# Editing a minibinder against an actinomycete tail terminator

The target is a tail terminator protein from Actinomycetes: MQDSFLLPDTEAIALEALREYVPLLGEDPINYVVKMPDEWYHLMPVVMVRRTAGTAEHSSYLDQAVFTVHCFASSRRDASLLSRMVRKGLVDAAKAPFVSKTEGGSMFHFREIGGPFYSAGNDNVHHPDVFRFVASYQLMFRPVV

The starting design is a 66-residue minibinder: DDFDQYDFPGMSEDEARAVLAALRANPSARAALNSLAPGASAEFRADGHTYFAIRDDDEVFVYRLG

Folding the sequences together gives this model.
């Protein structure tokens, strides 16, 4: 079969996997987003996952995606825990591997580029109870027909 | 400043300063990194190490690869 495949929505699959593997921080539902919503300071814990690099250079079947993951919580301890739980969730989902129920693809082969590490950014200047941990991870994706 | 948008997750303050000094001494590398489009990345070398820079919105995250 020489057909090209529509590569899956990697951000959607990563969020789907995280919602399944890491739904809660303690008893608090985690808000998973690709774009920070208005008033997000009131919606913590928040995890933003964005594809920030990657290539399908190996074939039309494989998509190598790099995500930057921002984990926000109202204390440094909670943000650290959230970030470590998210990392573990991605590791576990990729080992399964995770097969999307909605996006026609699977996620596998976790690799850490860096993090999670504390990185307050500019948000803490205006909202001193906002704490962020940041990491970047590589994951591989393939279509599932 | 040119580098206000840069974060160096997991680097010591000394290493981050060394990377910034190396970038200041290499105007073409500095210009390339400062002009990264959202969703873009680049590798660069400094002081015998390889670094990976990723732009996410108005921030640039720099990680040491090796």
């Amino acid at each position: 079969m020489q057909d090209s495949f529509l590569l899956p929505d990697t951000e959607a699959i990563a969020l789907e996997a995280l919602r399944e593997y890491v739904p809660l921080l303690g008893e608090d539902p985690i808000n998973y987003v690709v774009k920070m919503p208005d008033e997000w300071y009131h919606l913590m814990p928040v995890v933003m996952v964005r594809r920030t690099a990657g290539t399908a250079e190996h074939s039309s079947y494989l998509d190598q995606a790099v995500f930057t993951v921002h984990c926000f919580a109202s204390s440094r301890r909670d943000a650290s825990l959230l970030s470590r739980m998210v990392r573990k969730g991605l590791v576990d989902a990729a080992k399964a591997p995770f097969v999307s129920k909605t996006e026609g693809g699977s996620m596998f082969h976790f690799r850490e580029i860096g993090g999670p590490f504390y990185s307050a950014g500019n948000d803490n200047v205006h909202h001193p109870d906002v704490f962020r941990f940041v990491a970047s991870y590589q994951l591989m994706f393939r279509p599932v027909v | 400043d040119d580098f206000d948008q840069y974060d160096f997750p997991g680097m010591s303050e000394d290493e981050a300063r060394a990377v910034l000094a190396a970038l200041r001494a290499n105007p073409s590398a500095r210009a390339a990194l400062n002009s990264l489009a959202p969703g873009a990345s680049a590798e660069f070398r400094a002081d015998g190490h390889t670094y990976f820079a990723i732009r996410d919105d108005d921030e640039v995250f720099v990680y040491r690869l090796g």

The site lies mostly on the target's strands, including R50, T52, T68, H70, I113, R132, V134 and S136, with F117, S119 and N122 nearby. Every structure and effect on binding described here is computed rather than measured. The starting design, which the model cannot place confidently on the target, is the current lead.

## Candidate 1: E59Y

E59Y, in the binder's fourth strand, gives a predicted loss. An aromatic ring replaces an acid, but neither version docks convincingly, so contacts cannot say why.

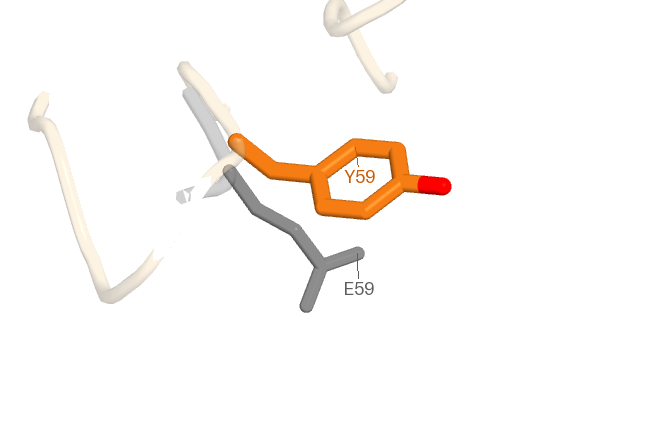
E59Y, with no target residue near enough to draw; close-ups show old side chains in gray, new ones in orange and target residues in blue. Only one of the repeated predictions is pictured each time, with dashes for its possible hydrogen bonds; only those that persist from model to model count as bonds in the text.

## Candidate 2: N26D and D56E

With N26D in a loop and D56E in the third strand, the design underperforms in silico. One edit adds a negative charge and the other lengthens an acid. Placement remains uncertain, leaving the loss unexplained.

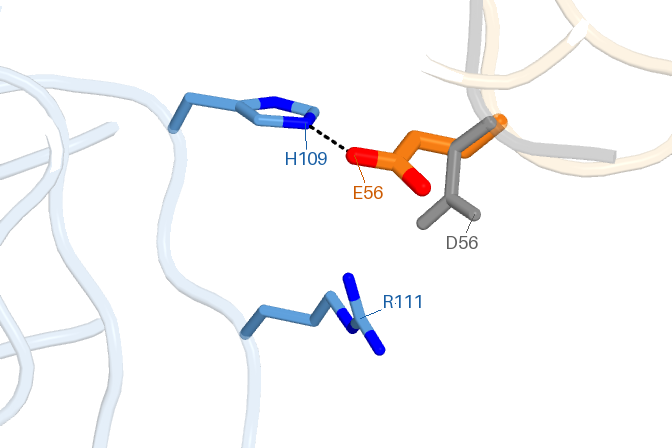
D56E, with target residues H109 and R111.

## Candidate 3: L36S

L36S, in a binder loop, produces a large predicted gain. The model now docks the binder, yet S36 makes no consistent contact with the target. Trading a greasy side chain for a small polar one may help indirectly, perhaps through the loop's shape. This becomes the current lead.

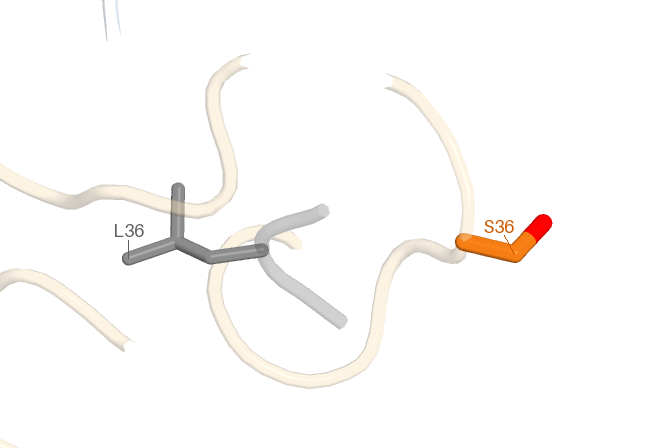
L36S, with no target residue within drawing range.

## Candidate 4: Q5M and F61L

Q5M and F61L make the design much less likely to bind, by the model. In the lead, Q5 in the first strand hydrogen-bonds to the backbone of target N122, while F61 in the fourth rests against target T68, H70, F117 and V134. Methionine cannot make that bond, and leucine offers less surface. The docking becomes unreliable, and either edit could be responsible.

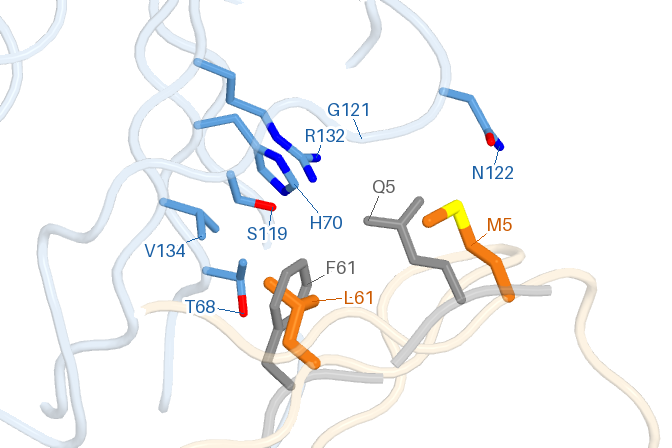
Q5M and F61L, with target residues including T68, H70, N122 and V134.

## Candidate 5: F61E and Y63W

Combining F61E with Y63W brings a large predicted loss. The lead's Y63, also in the fourth strand, lies against target I113, G114, F117 and S136, and hydrogen-bonds to S136. The candidate has no dependable placement. A charge on F61's largely nonpolar patch could cause that, as could the bulkier ring at 63.

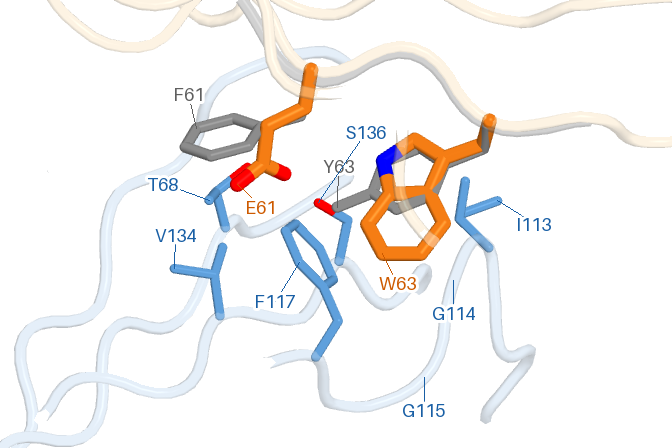
F61E and Y63W, with target residues including T68, I113, F117 and S136.

## Candidate 6: Y63F

Y63F alone is predicted to be very harmful. It removes only the hydroxyl, yet the model no longer settles on a binding arrangement. The hydrogen bond to target S136 probably helps hold the ring in place.

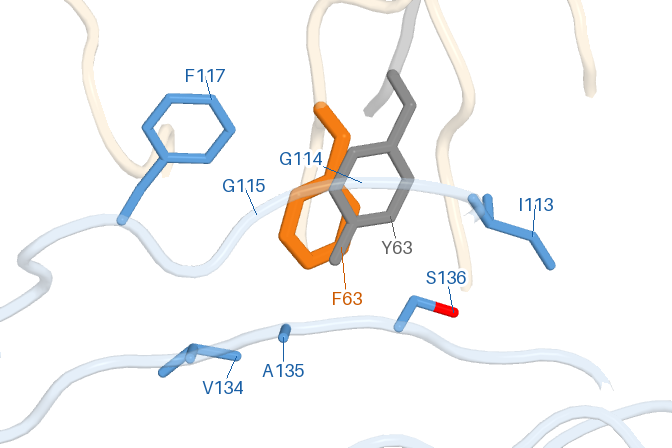
Y63F, with target residues including I113, G114, F117 and S136.

## Candidate 7: A40G and I54V

The design carrying A40G and I54V is a better predicted binder. In its loop, A40 only grazed target T52, whereas G40 forms a backbone-to-backbone hydrogen bond with it. In the third strand, I54 pressed against T52, while the smaller V54 brushes target T52, V66, T68 and S136. Both trims may let the backbones approach, though their effects cannot be separated. Both carry forward in the current lead.

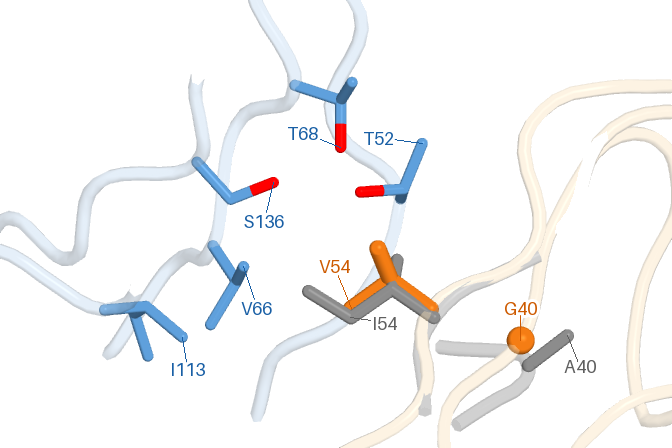
A40G and I54V, with target residues including T52, V66 and T68.

## Candidate 8: Y63F

On the updated lead, Y63F gives a large predicted loss. This time the phenylalanine is placed against target G114, F117 and S136, but the S136 hydrogen bond and the I113 contact are gone. The ring alone appears insufficient.

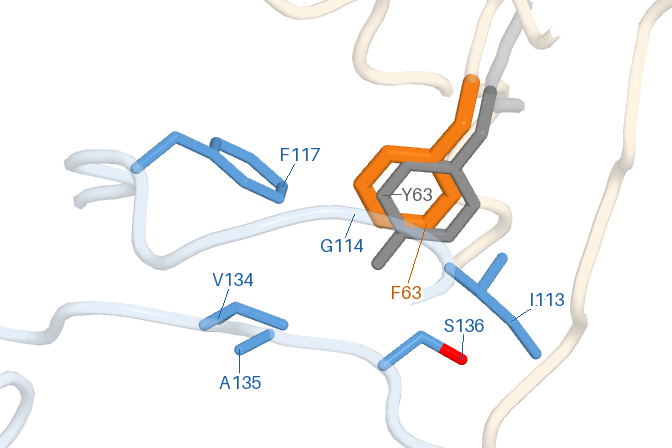
Y63F, with target residues including I113, F117 and S136.

## Candidate 9: V54F and E59D

V54F with E59D underperforms badly in silico, and the docking turns uncertain. Phenylalanine may crowd the space beside target T52 and T68 where valine fits. The lead's E59 forms a salt bridge with target R132, which the shorter aspartate may struggle to reach.

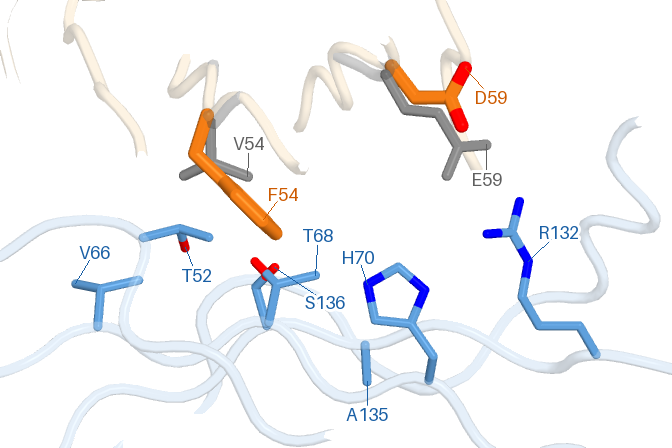
V54F and E59D, with target residues including T52, T68 and R132.

## Candidate 10: F52Y and Y63S

F52Y and Y63S yield a much poorer predicted binder. Binder position 52, in the third strand, leans on target I113 with either ring. S63 merely skims target I113 and G114, losing tyrosine's broad packing and its bond to S136. That makes Y63S the likelier cause: serine has a hydroxyl but little reach.

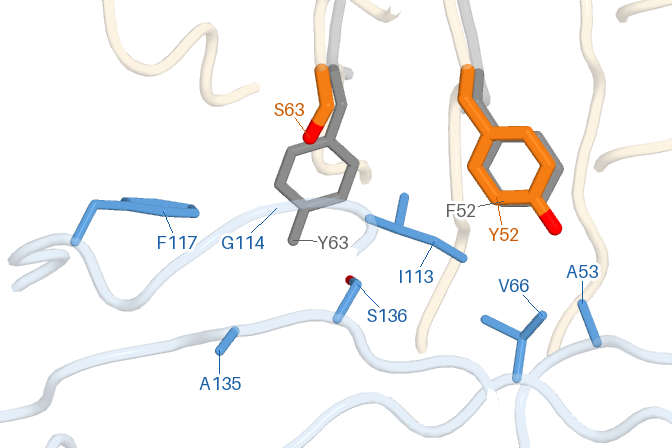
F52Y and Y63S, with target residues including I113, G114 and S136.

## Candidate 11: G39A and F52H

Together, G39A and F52H are predicted to be very harmful. Loop residue A39 packs against target T52, which glycine hardly reached, and H52 still meets target I113, so the contacts show no obvious fault. The added methyl might restrict the loop, or histidine might be too polar for an isoleucine partner.

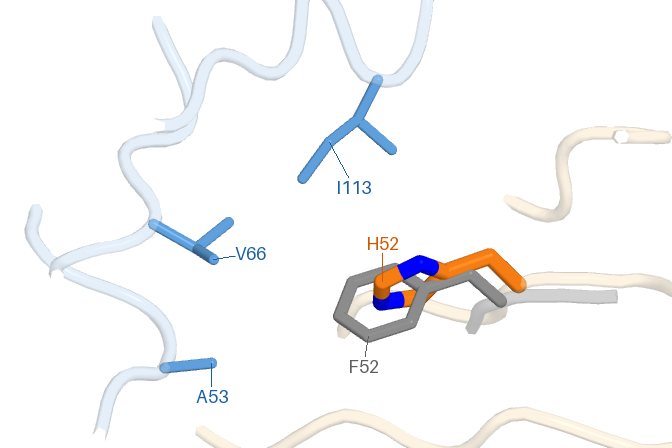
F52H, with target residues A53, V66 and I113.

## Candidate 12: P9A and Y63F

Pairing P9A with Y63F leaves the design less likely to bind, by the model. Loop position 9 keeps its contact with target F117. F63 picks up target A135 but again gives up I113 and the S136 hydrogen bond. The loss is milder than with Y63F alone, for reasons the contacts leave unclear.

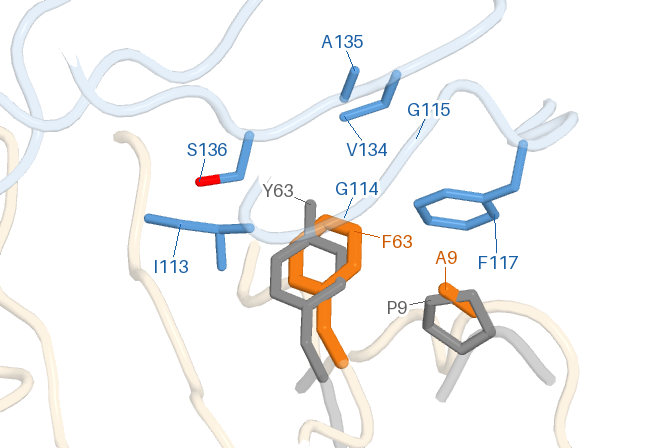
P9A and Y63F, with target residues including F117, A135 and S136.

## Candidate 13: F52W and Y63D

A large predicted loss follows F52W and Y63D, and the model cannot position the binder reliably. Tryptophan adds bulk beside target I113, while aspartate puts a short, charged group where tyrosine covered G114 and F117. Either could disrupt the fit.

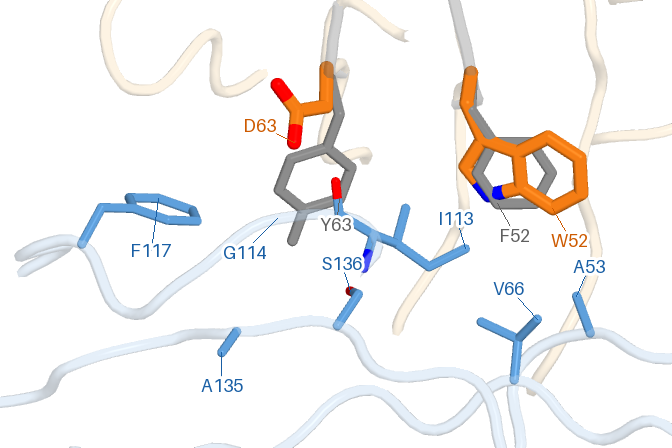
F52W and Y63D, with target residues including I113, G114 and F117.

## Candidate 14: P9A and F61L

With P9A and F61L, the design is a far poorer predicted binder and has no clear placement. Both edits shrink side chains that touch target F117, plausibly thinning the hydrophobic center of the interface.

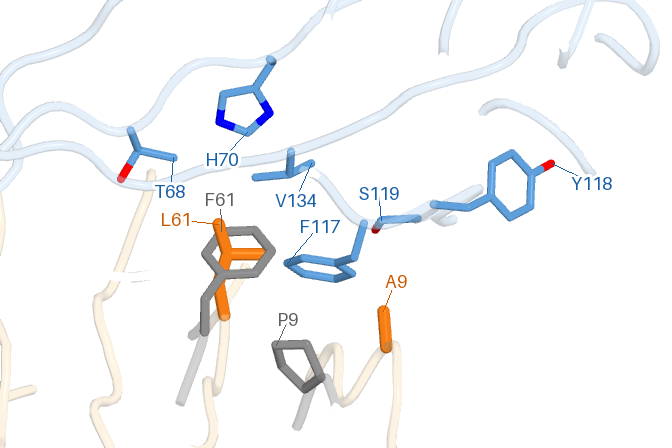
P9A and F61L, with target residues including H70, F117 and V134.

## Candidate 15: F52Y and D57F

F52Y plus D57F is predicted to be harmless, with no real gain. Y52 keeps the contact with target I113, and loop residue F57 lies against target R50, which aspartate only brushed. Tyrosine seems tolerated at 52, strengthening the case against Y63S in candidate 10. The current lead stays.

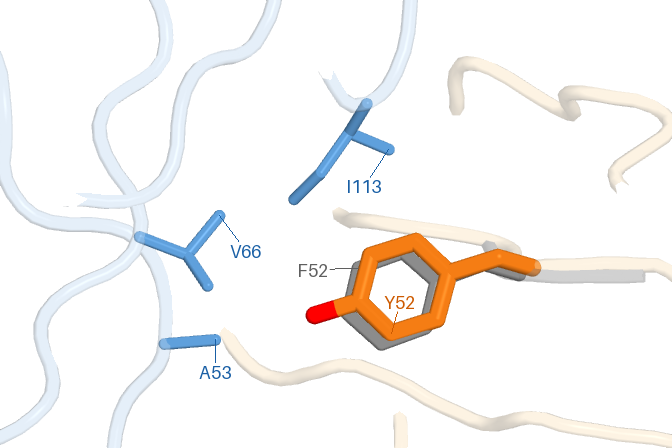
F52Y, with target residues A53, V66 and I113.

## Candidate 16: D7Q and P38W

D7Q and P38W leave predicted binding about the same. In the first strand, Q7 preserves aspartate's packing on target F117 and hydrogen bond to S119, so the negative charge seems dispensable. Loop residue W38 trades proline's contact with target R50 for glancing ones with E11 and R51. Neither edit is kept.

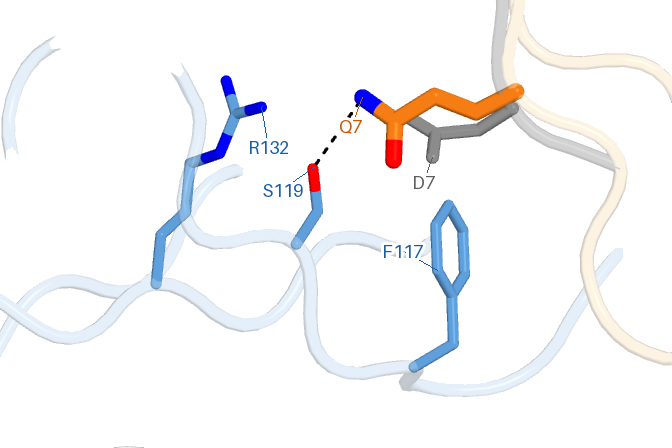
D7Q, with target residues F117, S119 and R132.

## Candidate 17: E59M and F61L

E59M combined with F61L underperforms sharply in silico. M59 touches target V134 but cannot form the salt bridge with R132. L61 keeps target F117 and V134 while losing T68 and H70, and binder Y63 slips off F117. Every candidate containing F61L has fared badly, although always alongside another edit.

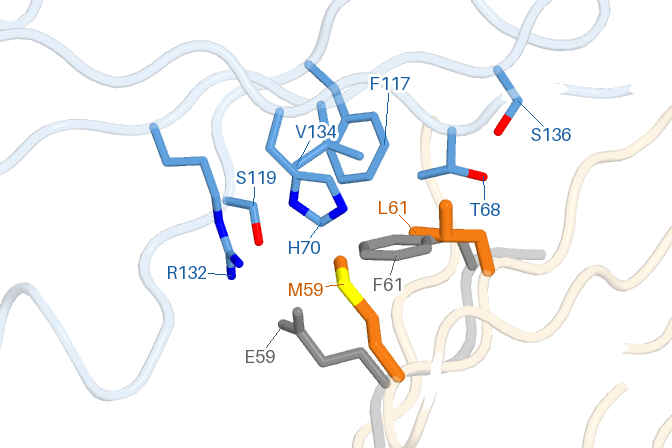
E59M and F61L, with target residues including T68, H70, R132 and V134.

## Candidate 18: D7R and P9L

D7R with P9L outperforms the current lead in silico. L9 reaches target V134 as well as F117. R7 gives up aspartate's contacts with F117 and S119 to rest on target G121, near the like charge of R132. Binder F61 exchanges F117 for R132, while Y63 leaves I113, gains A135 and adds a hydrogen bond to the S136 backbone. Fuller hydrophobic packing may outweigh the charge repulsion, but neither edit is tested alone. Both are kept.

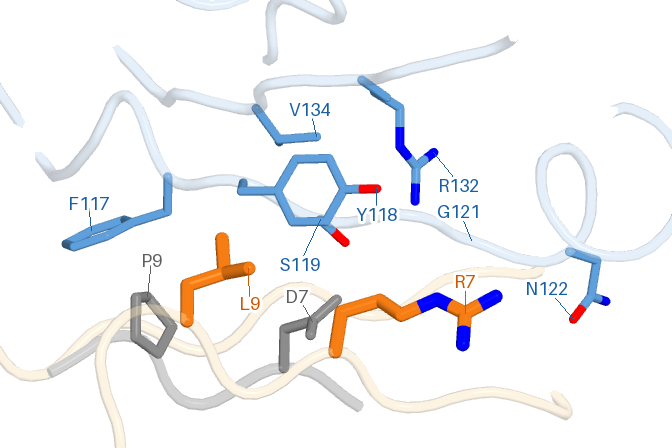
D7R and P9L, with target residues including F117, G121, R132 and V134.

## The final design

Candidate 18 is the best overall, carrying D7R, P9L, L36S, A40G and I54V. It has a confidently modelled interface and is a far better predicted binder than the start.

Its sequence is: DDFDQYRFLGMSEDEARAVLAALRANPSARAALNSSAPGGSAEFRADGHTYFAVRDDDEVFVYRLG

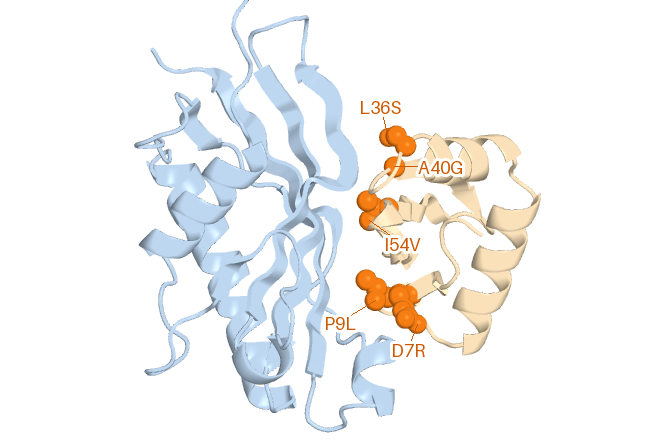
The final complex, with the target pale blue, the binder pale orange and side chains that differ from the start as orange spheres.

## What this target wants

The predictions favor a fourth strand with tyrosine at binder position 63, packing on target G114, F117 and A135 and hydrogen-bonding to S136. Beside it, they favor phenylalanine at 61 over target T68, H70 and V134, and glutamate at 59 paired with target R132.

Around this core, the modelled binder covers target F117 and V134 with L9, and I113 with F52 and L65. Binder Q5 hydrogen-bonds to target N122, and D56 engages target R50 and H70. Small residues appear to suit the region near target T52, with glycine at 40 and valine at 54. Serine at 36 is strongly favored over leucine despite having no steady contact.

The clearest thing to avoid is removing the Y63 hydroxyl. Evidence from paired edits also cautions against shrinking or charging F61, shortening or neutralizing E59, enlarging position 54, and putting histidine or tryptophan at 52.